# Side-chain swaps in a nanobody against a PhoP family regulator

The site on this PhoP family transcriptional regulator from Nocardioides mixes acidic helical surface with small nonpolar side chains and exposed loop backbone. A binder must cover the nonpolar parts while replacing the water that surrounds the charges and peptide groups. The binder here is a 119-residue nanobody.

Target sequence: MLKVQDVRLDPHERKVWRGDREIRLSRKEFDLLHALMARAGLVVTRAELMEDVWDTTFWTSSKTIDVHLGWLRRKLDDDPRKPRLITTLRGHGLRFETSAETT

Starting nanobody: EVQLVESGGGLVQPGGSLRLSCAASGFTDRRYFDSWVRQAPGKGLEWVSYISNDGKYINYADSVKGRFTISRDNSKNTLYLQMNSLRAEDTASYYCARFDRGNYSLAVWGQGTLVTVSS

Structure prediction before any mutation:
Amino acid sequence: MLKVQDVRLDPHERKVWRGDREIRLSRKEFDLLHALMARAGLVVTRAELMEDVWDTTFWTSSKTIDVHLGWLRRKLDDDPRKPRLITTLRGHGLRFETSAETT
Amino acid sequence: EVQLVESGGGLVQPGGSLRLSCAASGFTDRRYFDSWVRQAPGKGLEWVSYISNDGKYINYADSVKGRFTISRDNSKNTLYLQMNSLRAEDTASYYCARFDRGNYSLAVWGQGTLVTVSS
């Protein structure tokens, strides 16, 4: 069980909660969230996410990450303009924020 | 079965250095990454750094960039964290963890090693 802020992720059951509410995710949405939460507070590059979630080292665009991130943020109620859970760091990658003091 | 054992913790003065080691017993041929995670007294977990098993992906928390360096020696199956310019806020129990990149439910954690930064 991973827990960061009020998000809990059970890798065995493949279930996610925000607070007390279970969040239904697609397989790729779950895998994306899981990859970020397993390195919470650290930047994970788009290349690494393509390898870990989409199982490819050859790709011409990371647009699939952005589409899934948008769906994931909506389901988690995380505002992309003022994100409290998942931050996009342009030119670097994505980060799941860890601290209640910073989010 | 992989087991992880940390060592190298201790008492050090501010500005000092320590090198933490994480010896892995066992071998995996799967893709993984190793992490250093710390917990200060009364605080939550903080991921400090990770390194993929092939060394291709490395990153650090902003709080330690420029001071800490993660590395691995595959011939010894050992993960390292070089900690320089230590500060009081670096005082914590430091854990290593190994995450399977294809199945994160296979995470393995060490027992932790205590680092105390105090004059």

All structures and outcomes below are model predictions, and none has been checked by experiment. Each variant is built on and compared with the template, the best design up to that point. Swaps always name binder residues, and numbering is sequential along each chain rather than following an antibody scheme.

## Arg31Asn and Leu106Arg

Arg31 in CDR1 hydrogen-bonds to the backbone of target Glu51 and forms a salt bridge with target Asp55. Leu106 in CDR3 has no lasting contact. With both swaps, the target is predicted to be held about as tightly, and the template stands. Neither new residue engages the target steadily, and binder Asn59 stops packing against target Val43. The contacts of Arg31 therefore appear dispensable.

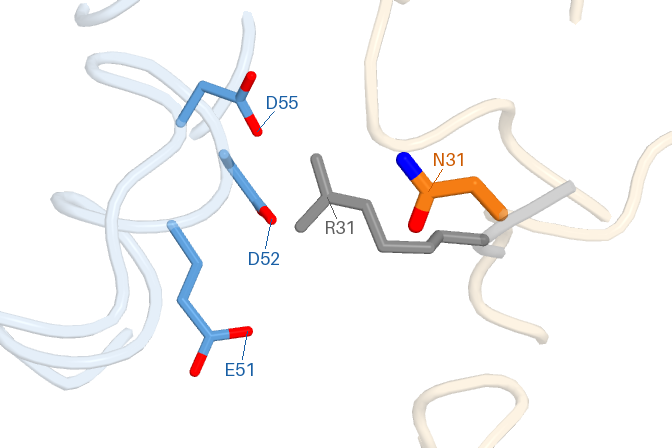
Arg31Asn near target Glu51, Asp52 and Asp55, with the old side chain in gray, the new one in orange and target residues in blue. Throughout, dashed lines are the polar contacts of just the one model drawn; the discussion ignores those that don't recur across predictions.

## Tyr50Leu and Tyr57Asp

Both tyrosines lie in CDR2. Tyr50 packs against target Arg39, Leu42 and Glu48, and hydrogen-bonds to Glu48 and the Val43 backbone. Tyr57 rests on target Ala47, Glu48 and Glu51, and hydrogen-bonds to Glu51. The swaps are predicted to make a far poorer binder, with no reliable pose, and are dropped. Leucine cannot supply a hydroxyl, and aspartate would probably be repelled by the glutamates.

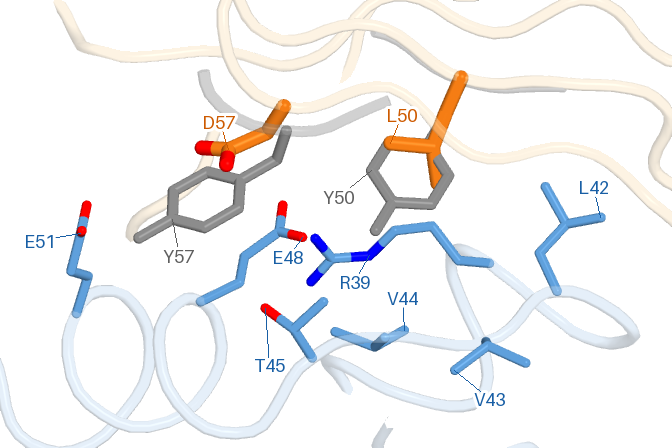
Tyr50Leu and Tyr57Asp overlaid on the template's pose, near target Arg39, Val43, Glu48 and Glu51.

## Arg31Lys and Phe33Asp

Arg31 reaches target Glu51 and Asp55, while Phe33, also in CDR1, lies against target Ala38 and Arg39. In the model, this pair seems to hurt binding severely and is discarded. No dependable complex emerges. Since position 31 accepted asparagine earlier, the likelier cause is placing a charge where the phenylalanine ring covers a nonpolar surface.

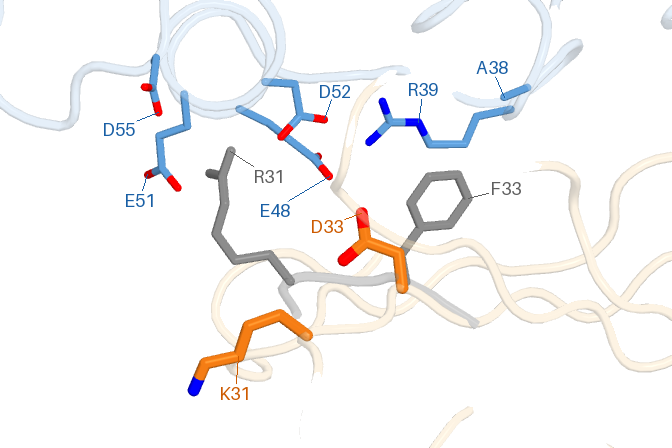
Arg31Lys and Phe33Asp superposed on the template's pose, with target Ala38, Arg39, Glu51 and Asp55.

## Tyr57Lys and Tyr104Lys

Tyr57 covers target Ala47, Glu48 and Glu51. Tyr104 in CDR3 packs on target His34, Ala35 and Ala38 and hydrogen-bonds to Arg39 and Asp52. Should both become lysine, the target is expected to be held far more weakly, so the template is retained. The variant finds no convincing pose. Although lysine complements nearby acids, its flexible chain may be a poor substitute for a flat ring at one or both positions.

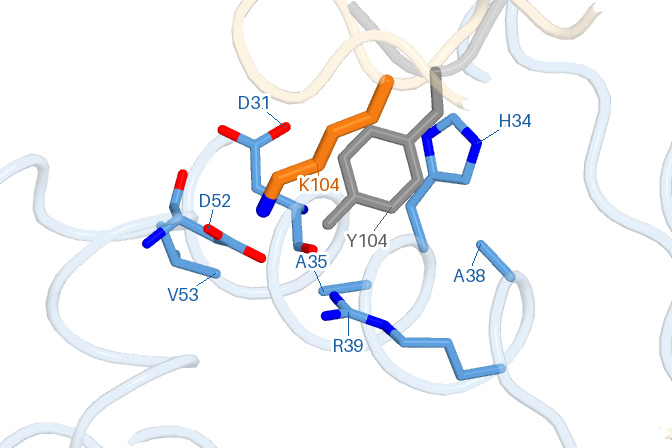
Tyr104Lys placed on the template's pose, among target His34, Ala35, Ala38, Arg39 and Asp52.

## Tyr50Phe and Ser105Ile

The hydrogen bonds of Tyr50 go to target Val43 and Glu48, and Ser105 in CDR3 touches target Pro11. Against the template, the variant is predicted to be a much poorer binder and is set aside. Its placement is uncertain. Phenylalanine keeps the ring but lacks the hydroxyl, which suggests that this group matters, although the bulkier isoleucine could also interfere.

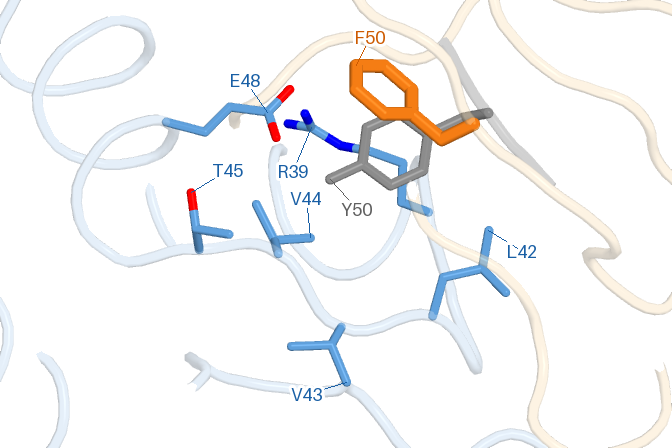
Tyr50Phe overlaid on the template's pose, beside target Arg39, Leu42, Val43 and Glu48.

## Tyr50Asn and Tyr57Arg

These tyrosines flank target Glu48, with Tyr50 also reaching Val43 and Tyr57 reaching Glu51. The swaps appear to damage modelled binding badly and are not kept. No trustworthy pose results. Both replacements can donate hydrogen bonds, so polarity alone seems insufficient without the reach and shape of the rings.

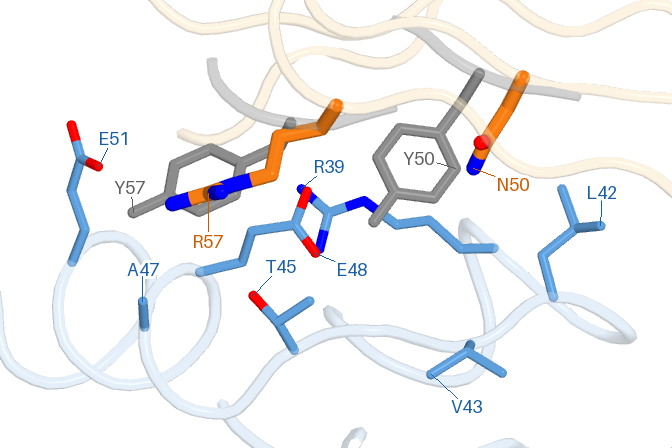
Tyr50Asn and Tyr57Arg with target Leu42, Val43, Ala47, Glu48 and Glu51.

## Tyr104His and Leu106Ser

Tyr104 lies along target His34, Ala35 and Ala38 and bonds to Arg39 and Asp52, whereas Leu106 has no regular partner. With these swaps, the target is predicted to be held more tightly, and the variant becomes the template.

His104 makes no persistent contact, and Ser106 only grazes target His12. Binder Asn103, however, now packs against and hydrogen-bonds to target His34, while binder Asn59 loses its packing on Val43. CDR3 may be settling into a more favorable arrangement, but neither swap can be credited alone.

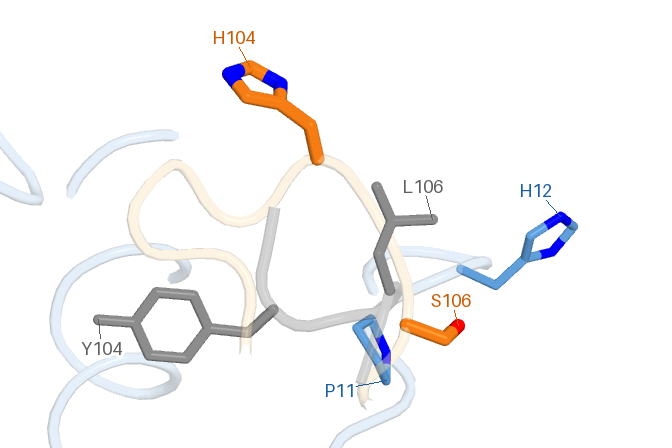
Tyr104His and Leu106Ser near target Pro11 and His12, with the earlier binder superposed on the variant's pose.

## Tyr50Val and Asn59Lys

Tyr50 and its CDR2 neighbor Asn59 both hydrogen-bond to the backbone of target Val43. Relative to the new template, the pair is predicted to leave a far poorer binder and is rejected. The model cannot place it reliably. Valine is short and nonpolar and lysine lacks the asparagine amide, so this stretch of target backbone probably loses its partners.

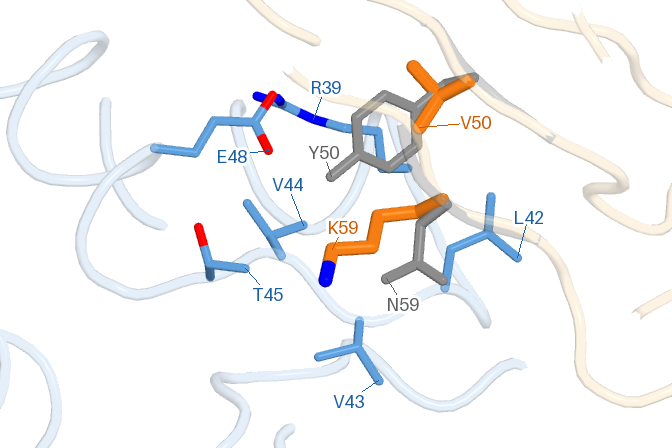
Tyr50Val and Asn59Lys laid onto the template's pose, along target Leu42, Val43, Val44 and Glu48.

## Phe99Met and Arg101Met

In CDR3, Phe99 packs on target Ala38, and Arg101 forms salt bridges with target Glu51 and Asp52 while lying against the latter. The methionines seem to hurt computed binding greatly and are not adopted. No credible pose remains. Losing the positive charge opposite the acids is a plausible cause, though the swap at 99 may contribute.

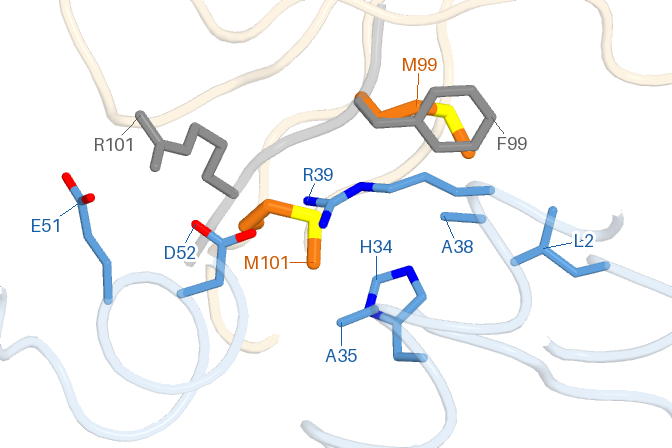
Arg101Met and Phe99Met with target Ala38, Arg39, Glu51 and Asp52.

## Asp54Lys and Arg101Lys

Asp54 in CDR2 sits close to the like charge of target Glu51, which Arg101 engages along with Asp52. Should both become lysine, the predicted hold on the target is far weaker, and the template stays. The complex is poorly defined. Charge alone does not explain this, since one swap removes a repulsion and the other remains positive. Asp54 may help shape its loop, or lysine may miss the geometry of arginine.

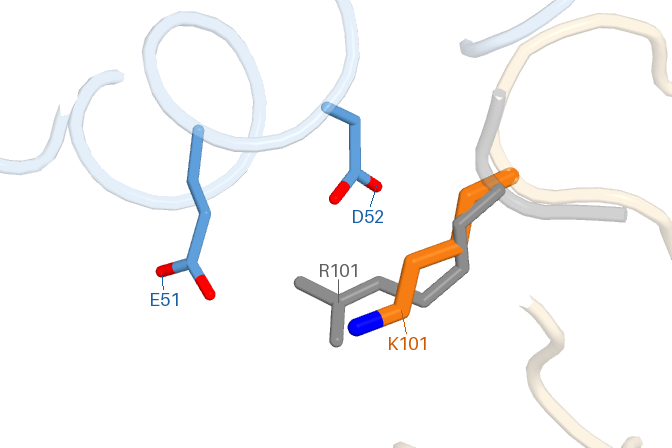
Arg101Lys overlaid on the template's pose, facing target Glu51 and Asp52.

## Tyr57Leu and Phe99Leu

Tyr57 packs on target Ala47 and Glu48 and hydrogen-bonds to Glu51, while Phe99 meets target Ala38. The leucines are predicted to give a much poorer binder and are dropped. No clear binding mode is found. Leucine preserves nonpolar character, but at 57 it cannot bond to the glutamate, which may account for part of the loss.

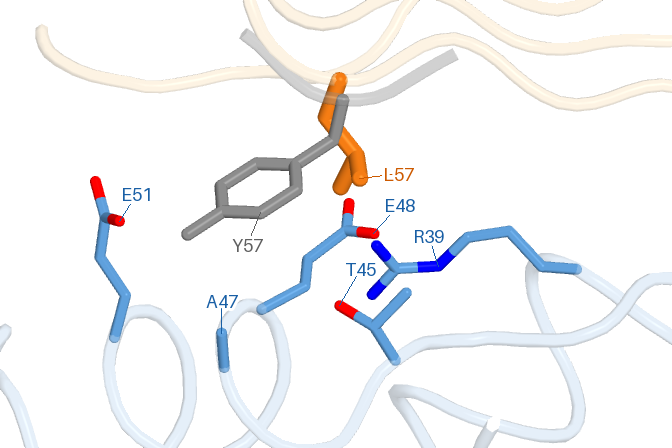
Tyr57Leu superposed on the template's pose, near target Ala47, Glu48 and Glu51.

## Tyr50Phe and Asn103Phe

Tyr50 bonds to target Val43 and Glu48. Asn103 in CDR3 hydrogen-bonds to target Asp31 and His34 and packs against the histidine. This pair looks very harmful to predicted binding and is discarded. The pose is unresolved. Each swap removes a polar group from a bonded position, and the second failure of Tyr50Phe, with a different partner, strengthens the case for the hydroxyl.

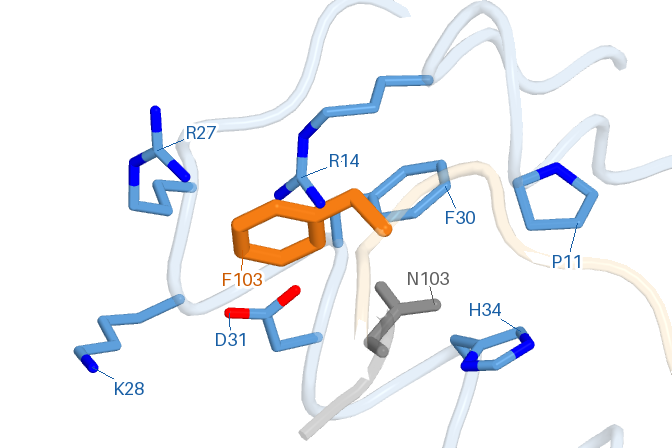
Asn103Phe placed on the template's pose, near target Arg14, Phe30, Asp31 and His34.

## Phe33Met and Tyr50Gly

Phe33 covers target Ala38 and Arg39, and Tyr50 continues the contact across Arg39, Leu42 and Glu48. With both replaced, the target is expected to be held much more weakly, so neither swap is kept. No dependable pose forms. Glycine removes the whole side chain and probably leaves a gap, making the effect of methionine impossible to judge.

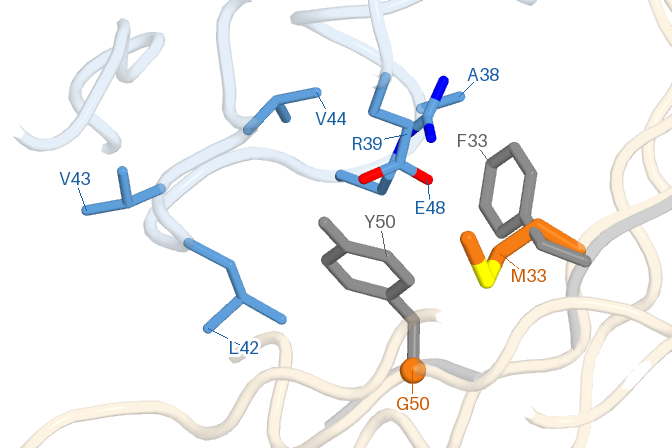
Tyr50Gly and Phe33Met overlaid on the template's pose, with target Ala38, Arg39, Leu42 and Glu48.

## Tyr57Leu and Phe99Arg

Tyr57 contacts target Ala47, Glu48 and Glu51, and Phe99 contacts target Ala38. Against the template, the variant is predicted to bind far more poorly and is set aside. Its position on the target is uncertain. Leucine again removes the bond to Glu51, and arginine at 99 may be unwelcome near the positive charge of target Arg39.

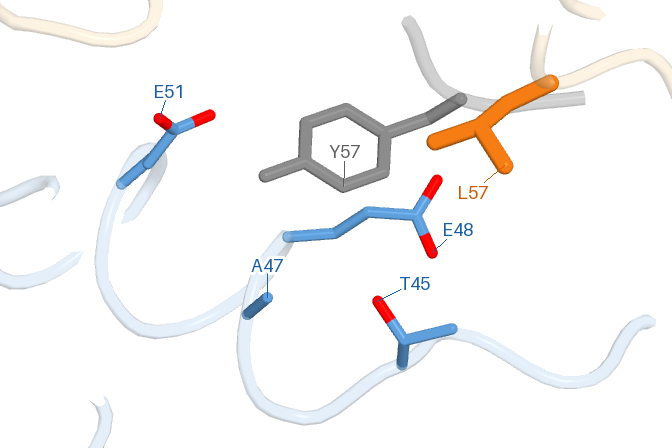
Tyr57Leu beside target Thr45, Ala47, Glu48 and Glu51.

## Phe99Ile and Arg101Lys

Phe99 rests on target Ala38, and Arg101 pairs with target Glu51 and Asp52. The swaps seem to hurt modelled binding, and the template is unchanged.

Ile99 only brushes Ala38. Lys101 keeps its contact with Asp52 but trades Glu51 for Glu48 and approaches the like charge of target Arg39. Binder Trp47 also loses its packing on Arg39, and binder Asn103 lets go of target His34. Lysine can thus bridge to the acids, but the altered CDR3 apparently fits less well.

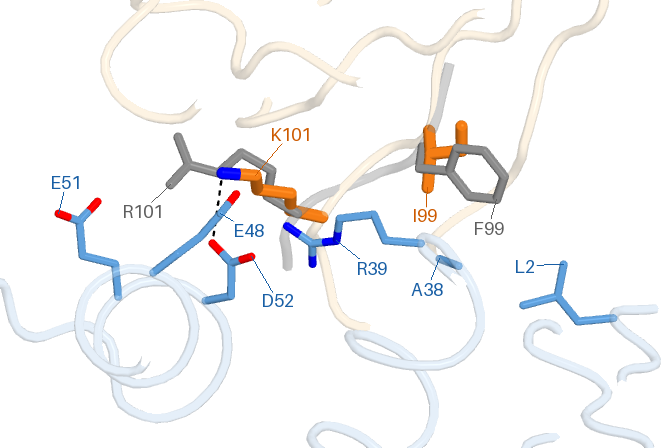
Arg101Lys and Phe99Ile with target Ala38, Arg39, Glu48, Glu51 and Asp52.

## Phe99Gly and His104Phe

Phe99 touches target Ala38, while His104 has no steady partner. Should these swaps be adopted, the target is predicted to be held far more weakly, so they are left out. No reliable pose emerges. The contacts say little about why, but glycine could loosen CDR3, and a larger ring at 104 could undo its arrangement around Asn103.

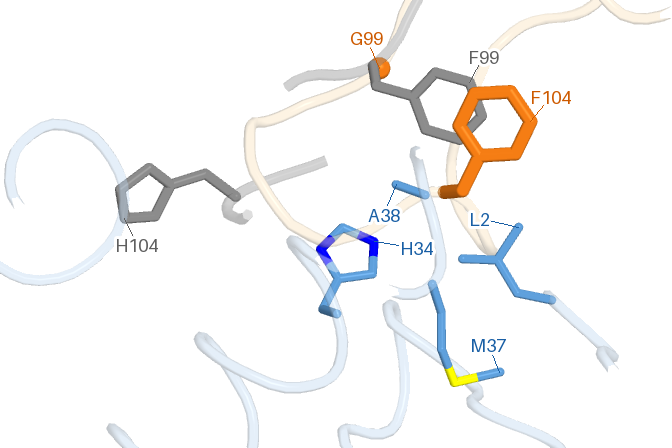
His104Phe and Phe99Gly laid onto the template's pose, near target Leu2, His34, Met37 and Ala38.

## Arg31Asp and Asn103Leu

In this template, binder Arg31 bonds to the backbone of target Glu51 and pairs with Asp52. Asn103 bonds to target Asp31 and His34. The variant is predicted to be a far poorer binder and is rejected. The model gives no convincing complex. Unlike the neutral asparagine tolerated at 31, aspartate would face like charges, and leucine cannot reproduce the amide's hydrogen bonds at 103.

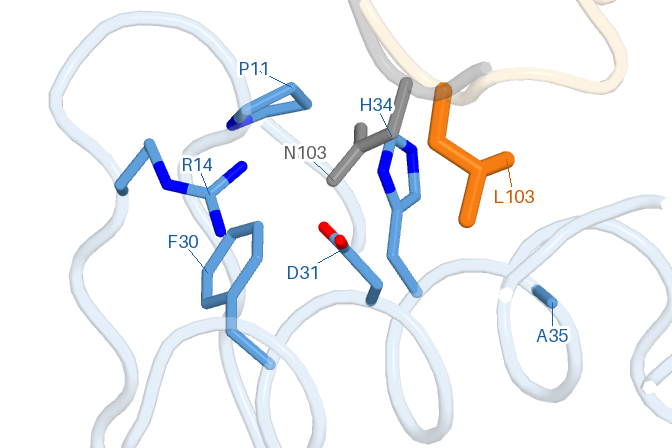
Asn103Leu near target Arg14, Phe30, Asp31 and His34.

## Phe99Asn and Ser105Lys

Phe99 packs against target Ala38, and Ser105 has no lasting contact in this template. The pair seems to help predicted binding, and the variant becomes the template.

Asn99 lightly touches target His34 and Ala38, and Lys105 skims target Pro11 and His34. Such faint contacts do not explain the gain, which could reflect loop shape or added positive charge near an acidic surface. The swaps cannot be separated, but position 99 evidently does not require a ring.

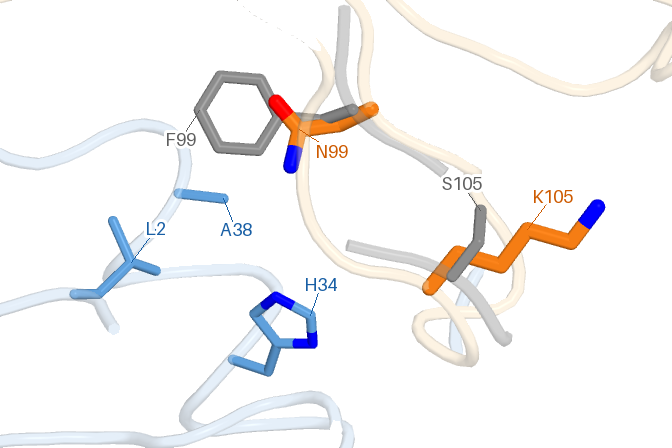
Phe99Asn and Ser105Lys with target Leu2, His34 and Ala38.

## Ser35Leu and Tyr57Asn

Binder Ser35 in CDR1 just reaches target Ala38, while Tyr57 packs on target Ala47, Glu48 and Glu51 and bonds to the last. With these swaps, the target is expected to be held far more weakly, and the template stands. No well-defined pose results. Leucine may crowd the space beside Ala38, and asparagine is probably too short to do the work of the tyrosine.

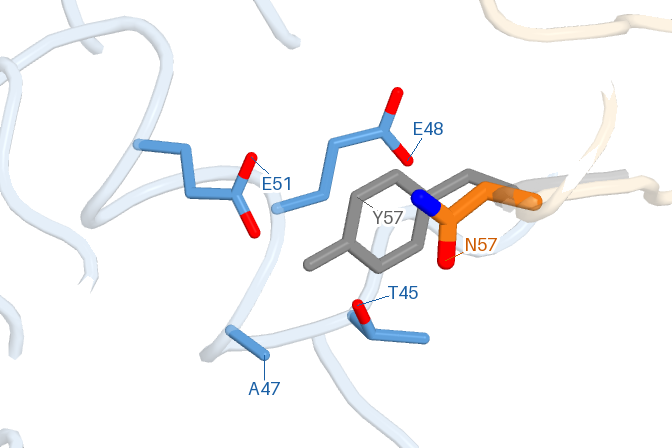
Tyr57Asn overlaid on the template's pose, near target Thr45, Ala47, Glu48 and Glu51.

## The final design and what the target favors

The best design carries Phe99Asn, Tyr104His, Ser105Lys and Leu106Ser, all in CDR3. It is predicted to bind far better than the starting nanobody, with a well-defined interface.

Final nanobody: EVQLVESGGGLVQPGGSLRLSCAASGFTDRRYFDSWVRQAPGKGLEWVSYISNDGKYINYADSVKGRFTISRDNSKNTLYLQMNSLRAEDTASYYCARNDRGNHKSAVWGQGTLVTVSS

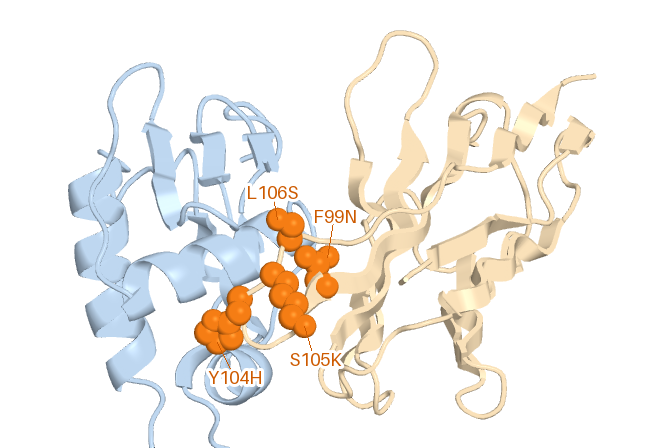
The final complex, with the target in pale blue, the binder in pale orange and side chains that differ from the start as orange spheres.

The predictions favor aromatic cover over the target surface from Ala38 to Glu51, supplied by binder Phe33, framework Trp47, Tyr50 and Tyr57. The tyrosines appear especially well suited, combining a ring for packing with a hydroxyl for the glutamates. Every variant replacing either fares far worse, although each also carries another swap. The target backbone takes hydrogen bonds at Ala38 from binder Trp47, and at Val43 from binder Tyr50 and Asn59.

Positive charge is favored opposite target Glu51 and Asp52. Binder Lys56 pairs with Glu51, and Arg101 pairs with both, with arginine apparently preferable to lysine at 101. A small polar side chain suits binder position 103, where asparagine packs on target His34 and bonds to the Asp31 backbone.

The predictions argue against new acids facing the target's carboxylates, nonpolar replacements for hydrogen-bonding side chains, and trading the CDR2 rings for charge alone. The gains come from CDR3 positions 99 and 104 to 106, where the favored combinations are polar and touch the target only lightly, if at all.